# A nanobody against a DjlA N-terminal domain-containing protein

The target is the co-chaperone DjlA N-terminal domain-containing protein from the PVC group.

Target sequence: MTHVKNLSSDQKKCHLRNLTALAMKDGKLAQSERDLLEVIAREWGFSQKEMDAVAAHPNTIEFKIPGDPDARFHMLYDFIEMMIIDGELKNVERELCEAMTERLGFPQTAIRTIINGILEGNRNLSDPDDIRAGLRRKILGH

Starting nanobody, numbered sequentially along the chain: DVQLQASGGGSVQAGGSLRLSCVASQNISSFRFMGWYRQVPGSQRERVALISKRFTIYAGSVEGRFTISRDNAKNSIYLQMNNLKPEDSAVYYCRALLGGLYWGQGTQVTVSS

Here is the predicted structure of the unmutated complex.
């Protein structure tokens, strides 16, 4: 997965910090959330040491928005994937995701589109890379 | 529904090797990731290794000794465990993540000194 090659270290750290905050909204990470967060972090090129450093300083990194629409889409996709990993949408996670969707420059309808696409793809046992690529095309208007 | 069947556990002396297998009931390329976890009685399950399409992740205590691999044609993942130590003794479970959590039945690994 090459969608993050043009991001600065600070932009990657902000993404990881925000995913971690979303996942810890109830005071701790479930095992599934920890595992998915680590998979996503490795896809973004972080080592375990780098992930630990971000977790130790959760409020010292300001969120930075990439100029590249592809990078913004992949950030939104990851937020939504984390939000729905346990299959249940919670009000606090929805509010965070709505705010992030606006900051990343996407219409609020993108949230439902991505959620429905991930859930449908999972039910059909589709390849996760194909689910993401299809949603990218749909949201970015390729 | 996804079913996972783990096998390959057994008893071995320290320094020995075992290979665990986990067969899925359907195409494993659909899973976000799969992995091996282990549990000693009275403790929570701990992650041993994960595998996705592009990378593997290991617990520090097993890195260099254990190797996770996948064979899409057989819908299987494997855990090659070399240089086994008594502290590796546990029930080993395989797991798959695709929108939900799926666990296999455990297979006992016992390493005697």
């Amino acid at each position: 997965m090459t969608h993050v090659k043009n991001l600065s270290s600070d932009q990657k750290k902000c993404h990881l910090r925000n995913l971690t905050a979303l996942a810890m909204k109830d005071g701790k990470l479930a095992q599934s959330e920890r595992d998915l967060l680590e998979v996503i972090a490795r896809e973004w090129g972080f080592s375990q040491k780098e992930m630990d450093a971000v977790a130790a300083h959760p409020n010292t990194i300001e969120f930075k928005i990439p100029g590249d629409p592809d990078a913004r889409f992949h950030m939104l996709y990851d937020f939504i994937e984390m939000m729905i990993i346990d299959g249940e949408l919670k009000n606090v996670e929805r509010e965070l995701c709505e705010a992030m969707t606006e900051r990343l420059g996407f219409p609020q309808t993108a949230i439902r589109t991505i959620i429905n696409g991930i859930l449908e793809g999972n039910r059909n046992l589709s390849d996760p890379d194909d689910i993401r690529a299809g949603l990218r095309r749909k949201i970015l208007g390729h | 529904d996804v079913q996972l069947q783990a096998s390959g556990g057994g008893s071995v002396q320290a320094g020995g090797s075992l290979r665990l297998s986990c067969v899925a009931s359907q195409n494993i390329s659909s899973f976000r990731f799969m992995g091996w976890y282990r549990q000693v009685p009275g403790s929570q399950r701990e992650r041993v290794a994960l595998i996705s399409k592009r990378f593997t992740i290991y617990a520090g205590s097993v890195e260099g000794r254990f190797t996770i691999s996948r064979d899409n044609a057989k819908n299987s993942i494997y855990l090659q465990m070399n240089n086994l130590k008594p502290e590796d003794s546990a029930v080993y479970y395989c797991r798959a993540l695709l929108g939900g959590l799926y666990w296999g039945q455990g297979t006992q690994v016992t390493v005697s000194s």

All structures and binding outcomes here are computed predictions, and none comes from an experiment.

## CDR1 and the target loop around Leu125

The first candidate combines Ser29Asn and Ser30Arg in CDR1 with Leu97Val in CDR3, and it is superior to the starting design by the score. Arg30 keeps the serine's hydrogen bond to the backbone of target Leu125, and its packing extends from Leu125 to Ser126. Positions 29 and 97 only graze the target, before and after. The longer reach of arginine may help, but no single mutation can be credited. All three carry forward into the reference, the best design so far.

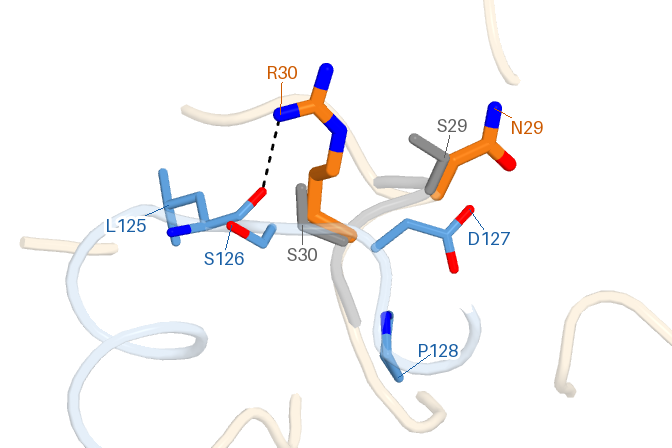
Ser30Arg and Ser29Asn beside target Leu125, Ser126, Asp127 and Pro128, with old side chains in gray, new ones in orange and target residues in blue. These views use one predicted model apiece and draw its polar contacts as dashes; the text counts only contacts that most of the models share.

## CDR1, CDR2 and the target's acidic helix

Arg32Tyr, in CDR1, is predicted to be very harmful. The arginine packs against target Leu36 and Glu81 and forms salt bridges with Glu43 and Glu81. Tyrosine hydrogen-bonds to Glu81 and lies against Pro128, but a neutral ring probably cannot replace a positive charge between acidic groups. Arg32 stays.

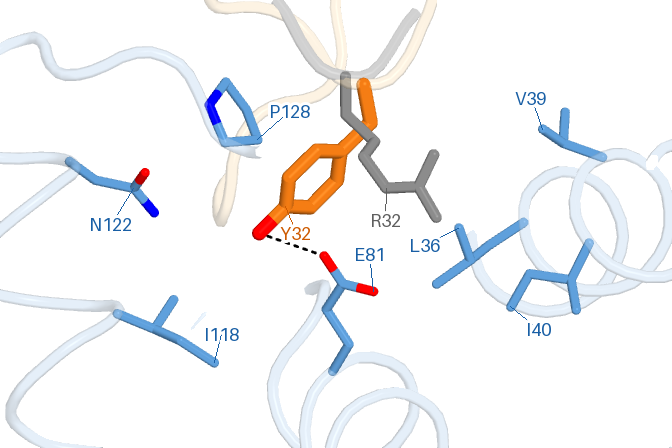
Arg32Tyr near target Leu36, Glu81 and Pro128.

In CDR2, Arg54Glu leaves the score essentially unchanged. The salt bridges to target Glu43 and Asp129 disappear, and the glutamate merely brushes Met1. The contacts do not explain why this charge reversal costs so little, though exposed ion pairs often add little because water competes for both partners. The reference keeps Arg54.

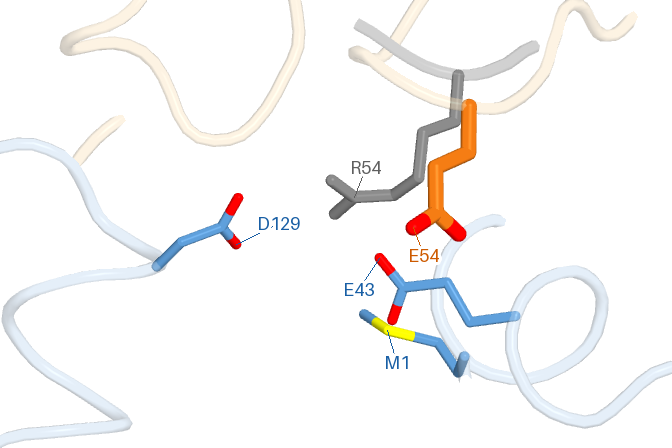
Arg54Glu with target Met1, Glu43 and Asp129.

Arg32His is far inferior to the reference by the score, and the complex cannot be modelled with confidence. Histidine is shorter than arginine and mostly uncharged at neutral pH, so it is unlikely to sustain the salt bridges to target Glu43 and Glu81.

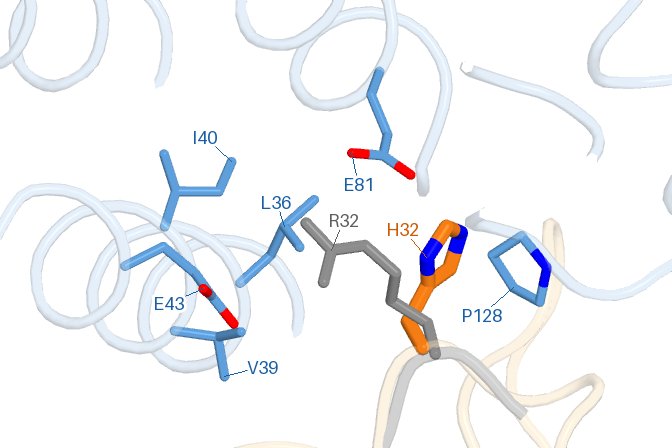
Arg32His near target Leu36, Glu43 and Glu81.

Phe55Tyr, in CDR2, is predicted to be harmless but brings no gain. Phenylalanine rests on target Val39, Arg42 and Glu43, whereas tyrosine keeps Arg42 and Glu43 and loses Val39. The added hydroxyl finds no hydrogen-bond partner on the target, and the mutation is not kept.

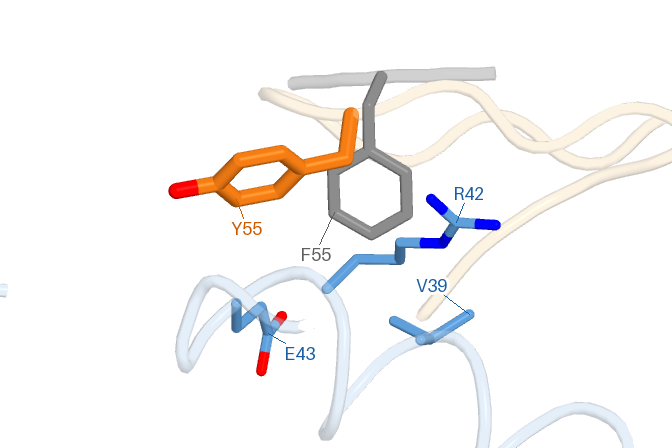
Phe55Tyr against target Val39, Arg42 and Glu43.

The next candidate joins Phe31Asn and Phe33Tyr in CDR1 with Ile57Lys in CDR2, a set predicted to be very harmful. No reliable binding geometry emerges. In the reference, Phe31 hardly reaches target Pro128, Phe33 covers Asp35, Leu36 and Val39, and Ile57 lies on Glu38, Val39 and Arg42. Making these side chains more polar may spoil the packing around Val39, although their separate effects are unknown.

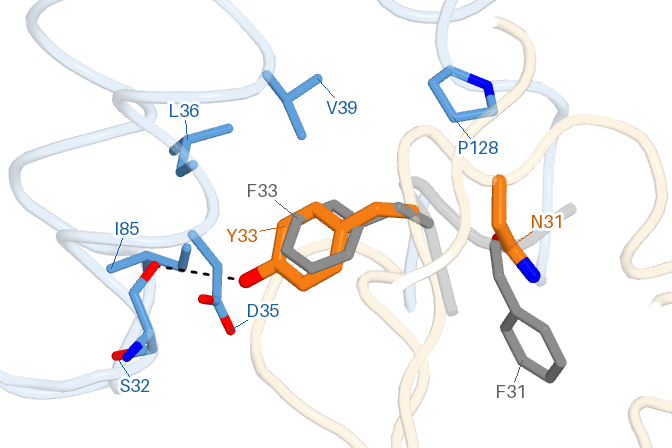
Phe33Tyr and Phe31Asn near target Asp35, Leu36, Val39 and Pro128.

Arg32His combined with Leu50Arg in CDR2 and Leu98Phe in CDR3 is far inferior by the score, with no trustworthy model of the complex. The mutations replace the arginine paired with target Glu43 and Glu81, the leucine on Asp35 and the leucine on Asn122. Arg32His alone already gives such a result, so we learn little about the other two.

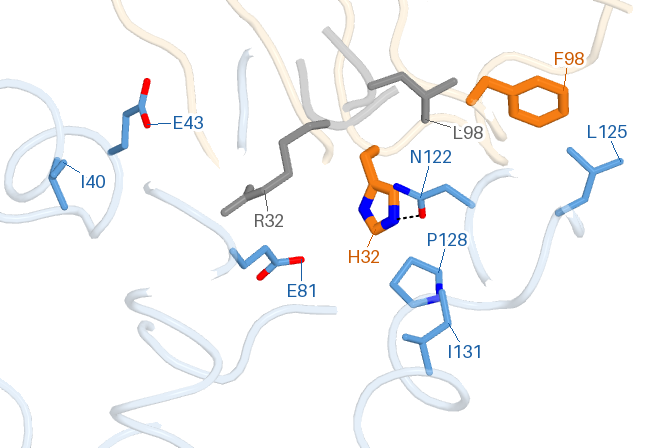
Arg32His and Leu98Phe with target Glu43, Glu81, Asn122 and Leu125.

Ile57Asp is predicted to be harmful. Isoleucine packs along target Glu38, Val39 and Arg42. Aspartate gains a salt bridge with Arg42, but it loses Val39 and places its negative charge beside Glu38. Repulsion and lost nonpolar contact plausibly outweigh the new ion pair, which shows why all of a residue's neighbours need checking. Ile57 stays.

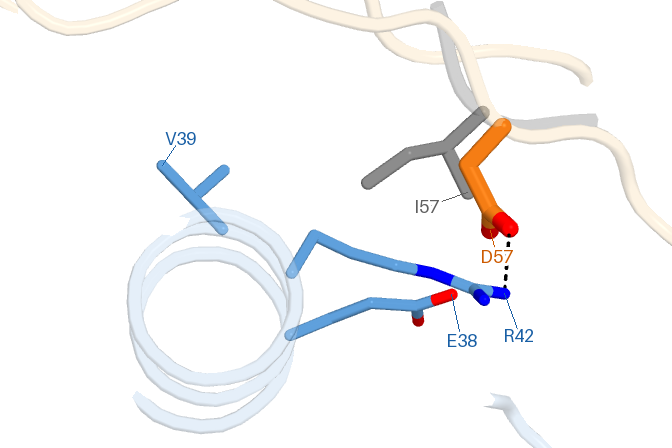
Ile57Asp beside target Glu38, Val39 and Arg42.

With Arg32Phe, the candidate is far inferior by the score, and its placement on the target is uncertain. Phenylalanine could in principle pack against target Leu36, but it offers Glu43 and Glu81 neither a charge nor a hydrogen-bond donor. Together with tyrosine and histidine, it suggests that bulk cannot stand in for charge here.

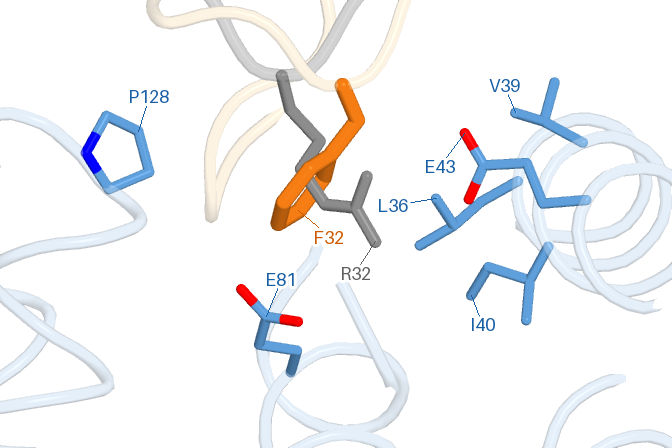
Arg32Phe near target Leu36, Glu43 and Glu81.

## CDR3 and target Asn122

Leu98Arg is predicted to be helpful and enters the reference. Leucine packs on target Asn122 and hydrogen-bonds to it through the backbone, while arginine keeps only the packing. These contacts do not account for the gain. One possibility is that extra positive charge suits a generally acidic target surface.

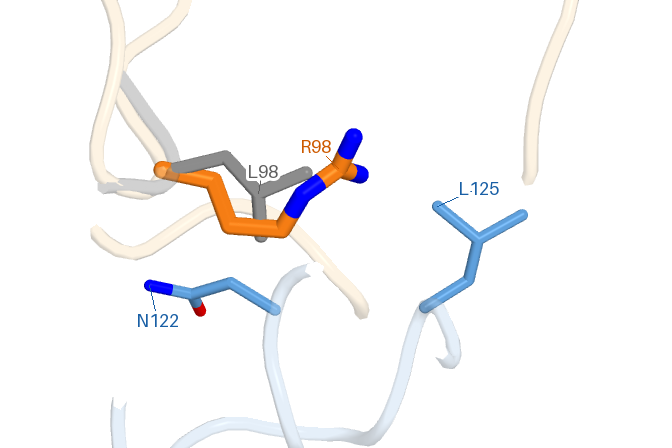
Leu98Arg beside target Asn122 and Leu125.

## CDR2 and CDR3 along target Asp35 to Glu43

Phe55Ala is superior by the score and is also carried forward. Alanine gives up target Val39 but still touches Arg42 and Glu43. Its neighbours gain contacts: binder Ser52 hydrogen-bonds to Glu43, and binder Arg54 packs against Glu43, forming a salt bridge seen in some earlier models. Since exchanging one ring for another made no difference, the likely explanation is that a small side chain lets CDR2 settle closer to the helix.

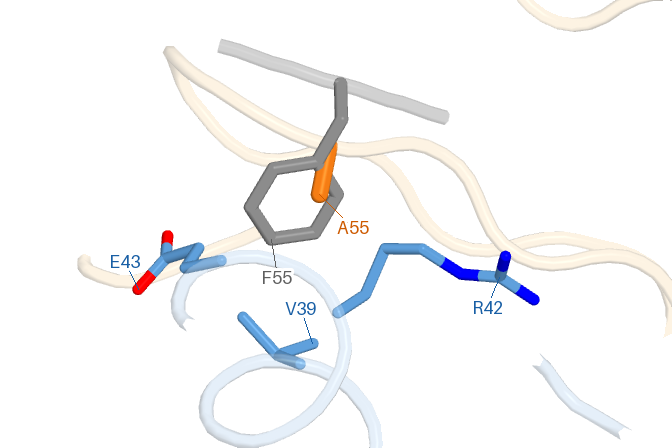
Phe55Ala against target Val39, Arg42 and Glu43.

Leu50Ile and Ala55Glu in CDR2, together with Arg95Val in CDR3, are predicted to be harmful. Ile50 retains target Asp35 but loses Val39, Glu55 retains Arg42 but loses Glu43, and Val95 cannot keep the salt bridge to Asp35. Binder Ser52 also loses its hydrogen bond to Glu43, and Arg54 its packing there. A new backbone hydrogen bond from binder Gly100 to target Ile85 apparently does not compensate. An acidic residue near Glu43 is a reasonable suspect, but it is not tested alone.

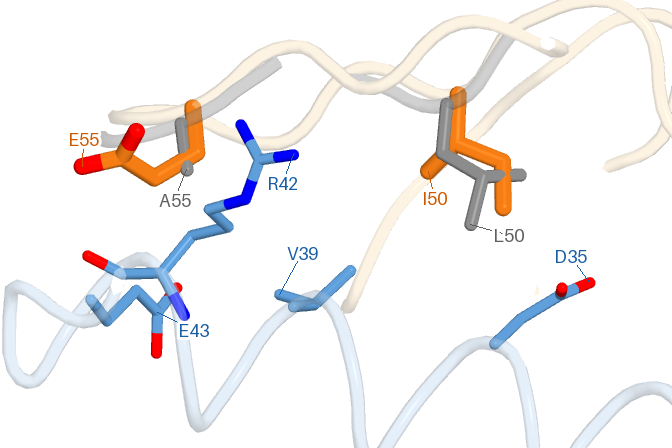
Ala55Glu and Leu50Ile with target Asp35, Val39, Arg42 and Glu43.

Arg95Pro comes out level with the reference by the score. Proline makes no lasting contact with the target, so the salt bridge to Asp35 is lost, while binder Tyr37 gains a hydrogen bond to target Gln31. The bridge may be dispensable because framework residues Tyr37 and Arg47 also engage Asp35 in the reference. With nothing gained, Arg95 remains.

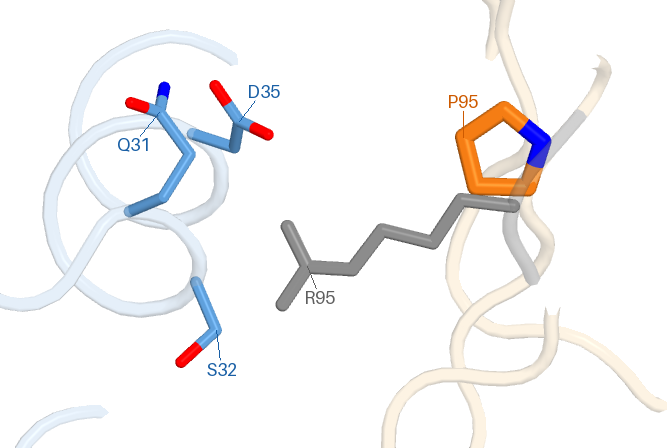
Arg95Pro near target Gln31, Ser32 and Asp35.

## CDR1, CDR2 and the target surface around Glu43 and Asp129

Asn29Trp, Ser52Lys and Lys53Arg together are predicted to be very harmful, and the complex has no dependable model. In the reference, Asn29 only skims target Asp127 and Pro128, Ser52 hydrogen-bonds to Glu43, and Lys53 pairs with Asp127 and Asp129. All three replacements are larger, so crowding is a possible cause. Adding positive charge evidently does not guarantee a better prediction.

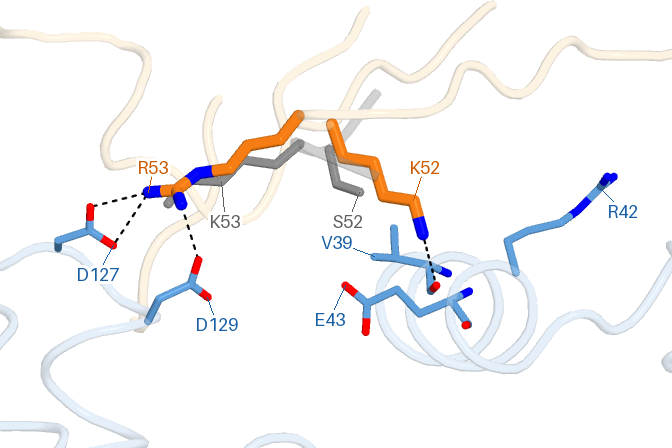
Ser52Lys and Lys53Arg near target Glu43, Asp127 and Asp129.

The candidate carrying Arg30His, Leu50Trp and Arg54Ile is far inferior by the score. His30 keeps the hydrogen bond to the backbone of target Leu125 but shifts its packing from Leu125 to Asp127. Trp50 touches Asp35 and loses Val39, and Ile54 rests on Glu43 without the salt bridges to Glu43 and Asp129. Because position 54 tolerated glutamate earlier, suspicion leans toward the other two mutations, though neither is isolated.

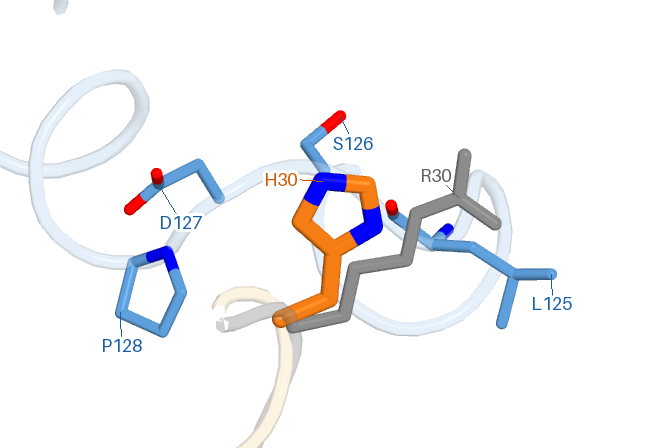
Arg30His beside target Leu125, Ser126, Asp127 and Pro128.

Arg32Lys is predicted to be harmful, although less so than the ring-bearing replacements. Lysine preserves the packing on target Leu36 and Glu81 and the salt bridge to Glu81. It loses Glu43 and Pro128, and its charge sits near target Arg132. Positive charge therefore seems to supply only part of what is needed, with arginine's broad guanidinium group better able to span both glutamates. Arg32 is retained.

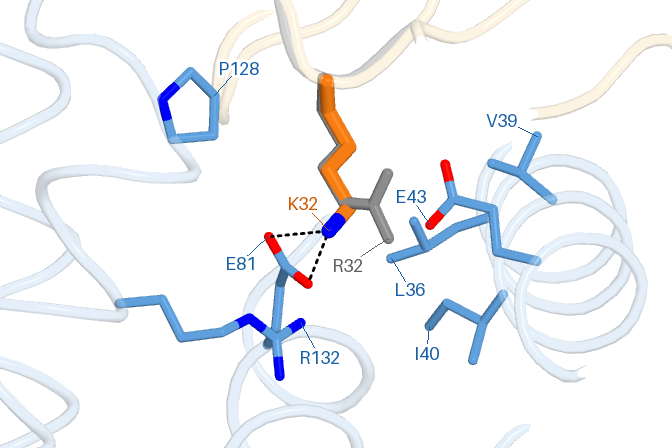
Arg32Lys among target Leu36, Glu43, Glu81, Pro128 and Arg132.

## The whole interface

The best design is the reference established by Phe55Ala, which also carries Ser29Asn, Ser30Arg, Leu97Val and Leu98Arg. It is far superior to the start by the score, and its interface is predicted with confidence.

Final sequence: DVQLQASGGGSVQAGGSLRLSCVASQNINRFRFMGWYRQVPGSQRERVALISKRATIYAGSVEGRFTISRDNAKNSIYLQMNNLKPEDSAVYYCRAVRGGLYWGQGTQVTVSS

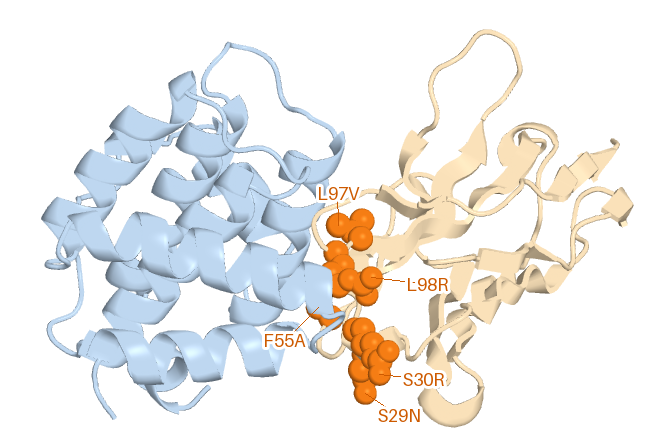
The final complex, with the target in pale blue, the binder in pale orange and the side chains that differ from the start as orange spheres.

The predictions most clearly favor arginine at binder position 32, between target Glu43 and Glu81. Rings there are very costly, and even lysine falls short. At position 55 they favor a small side chain, which appears to let Ser52 and Arg54 engage Glu43. Arginine is preferred to leucine at 98, beside target Asn122, while Arg30 against Leu125 is supported only as part of a group of mutations.

Around target Val39, the favored design keeps nonpolar Phe33, Leu50 and Ile57, though only position 57 is tested alone. Binder Lys53 pairs with target Asp127 and Asp129, and framework Tyr37 and Arg47 hold target Asp35, but their individual contributions are unknown. The salt bridges of Arg54 and Arg95 each appear dispensable.

For this target, the predictions favor well-placed positive charge, nonpolar packing along the helix and a compact CDR2. They argue against replacing Arg32, placing an acid at 57 beside target Glu38, or enlarging several interface side chains at once.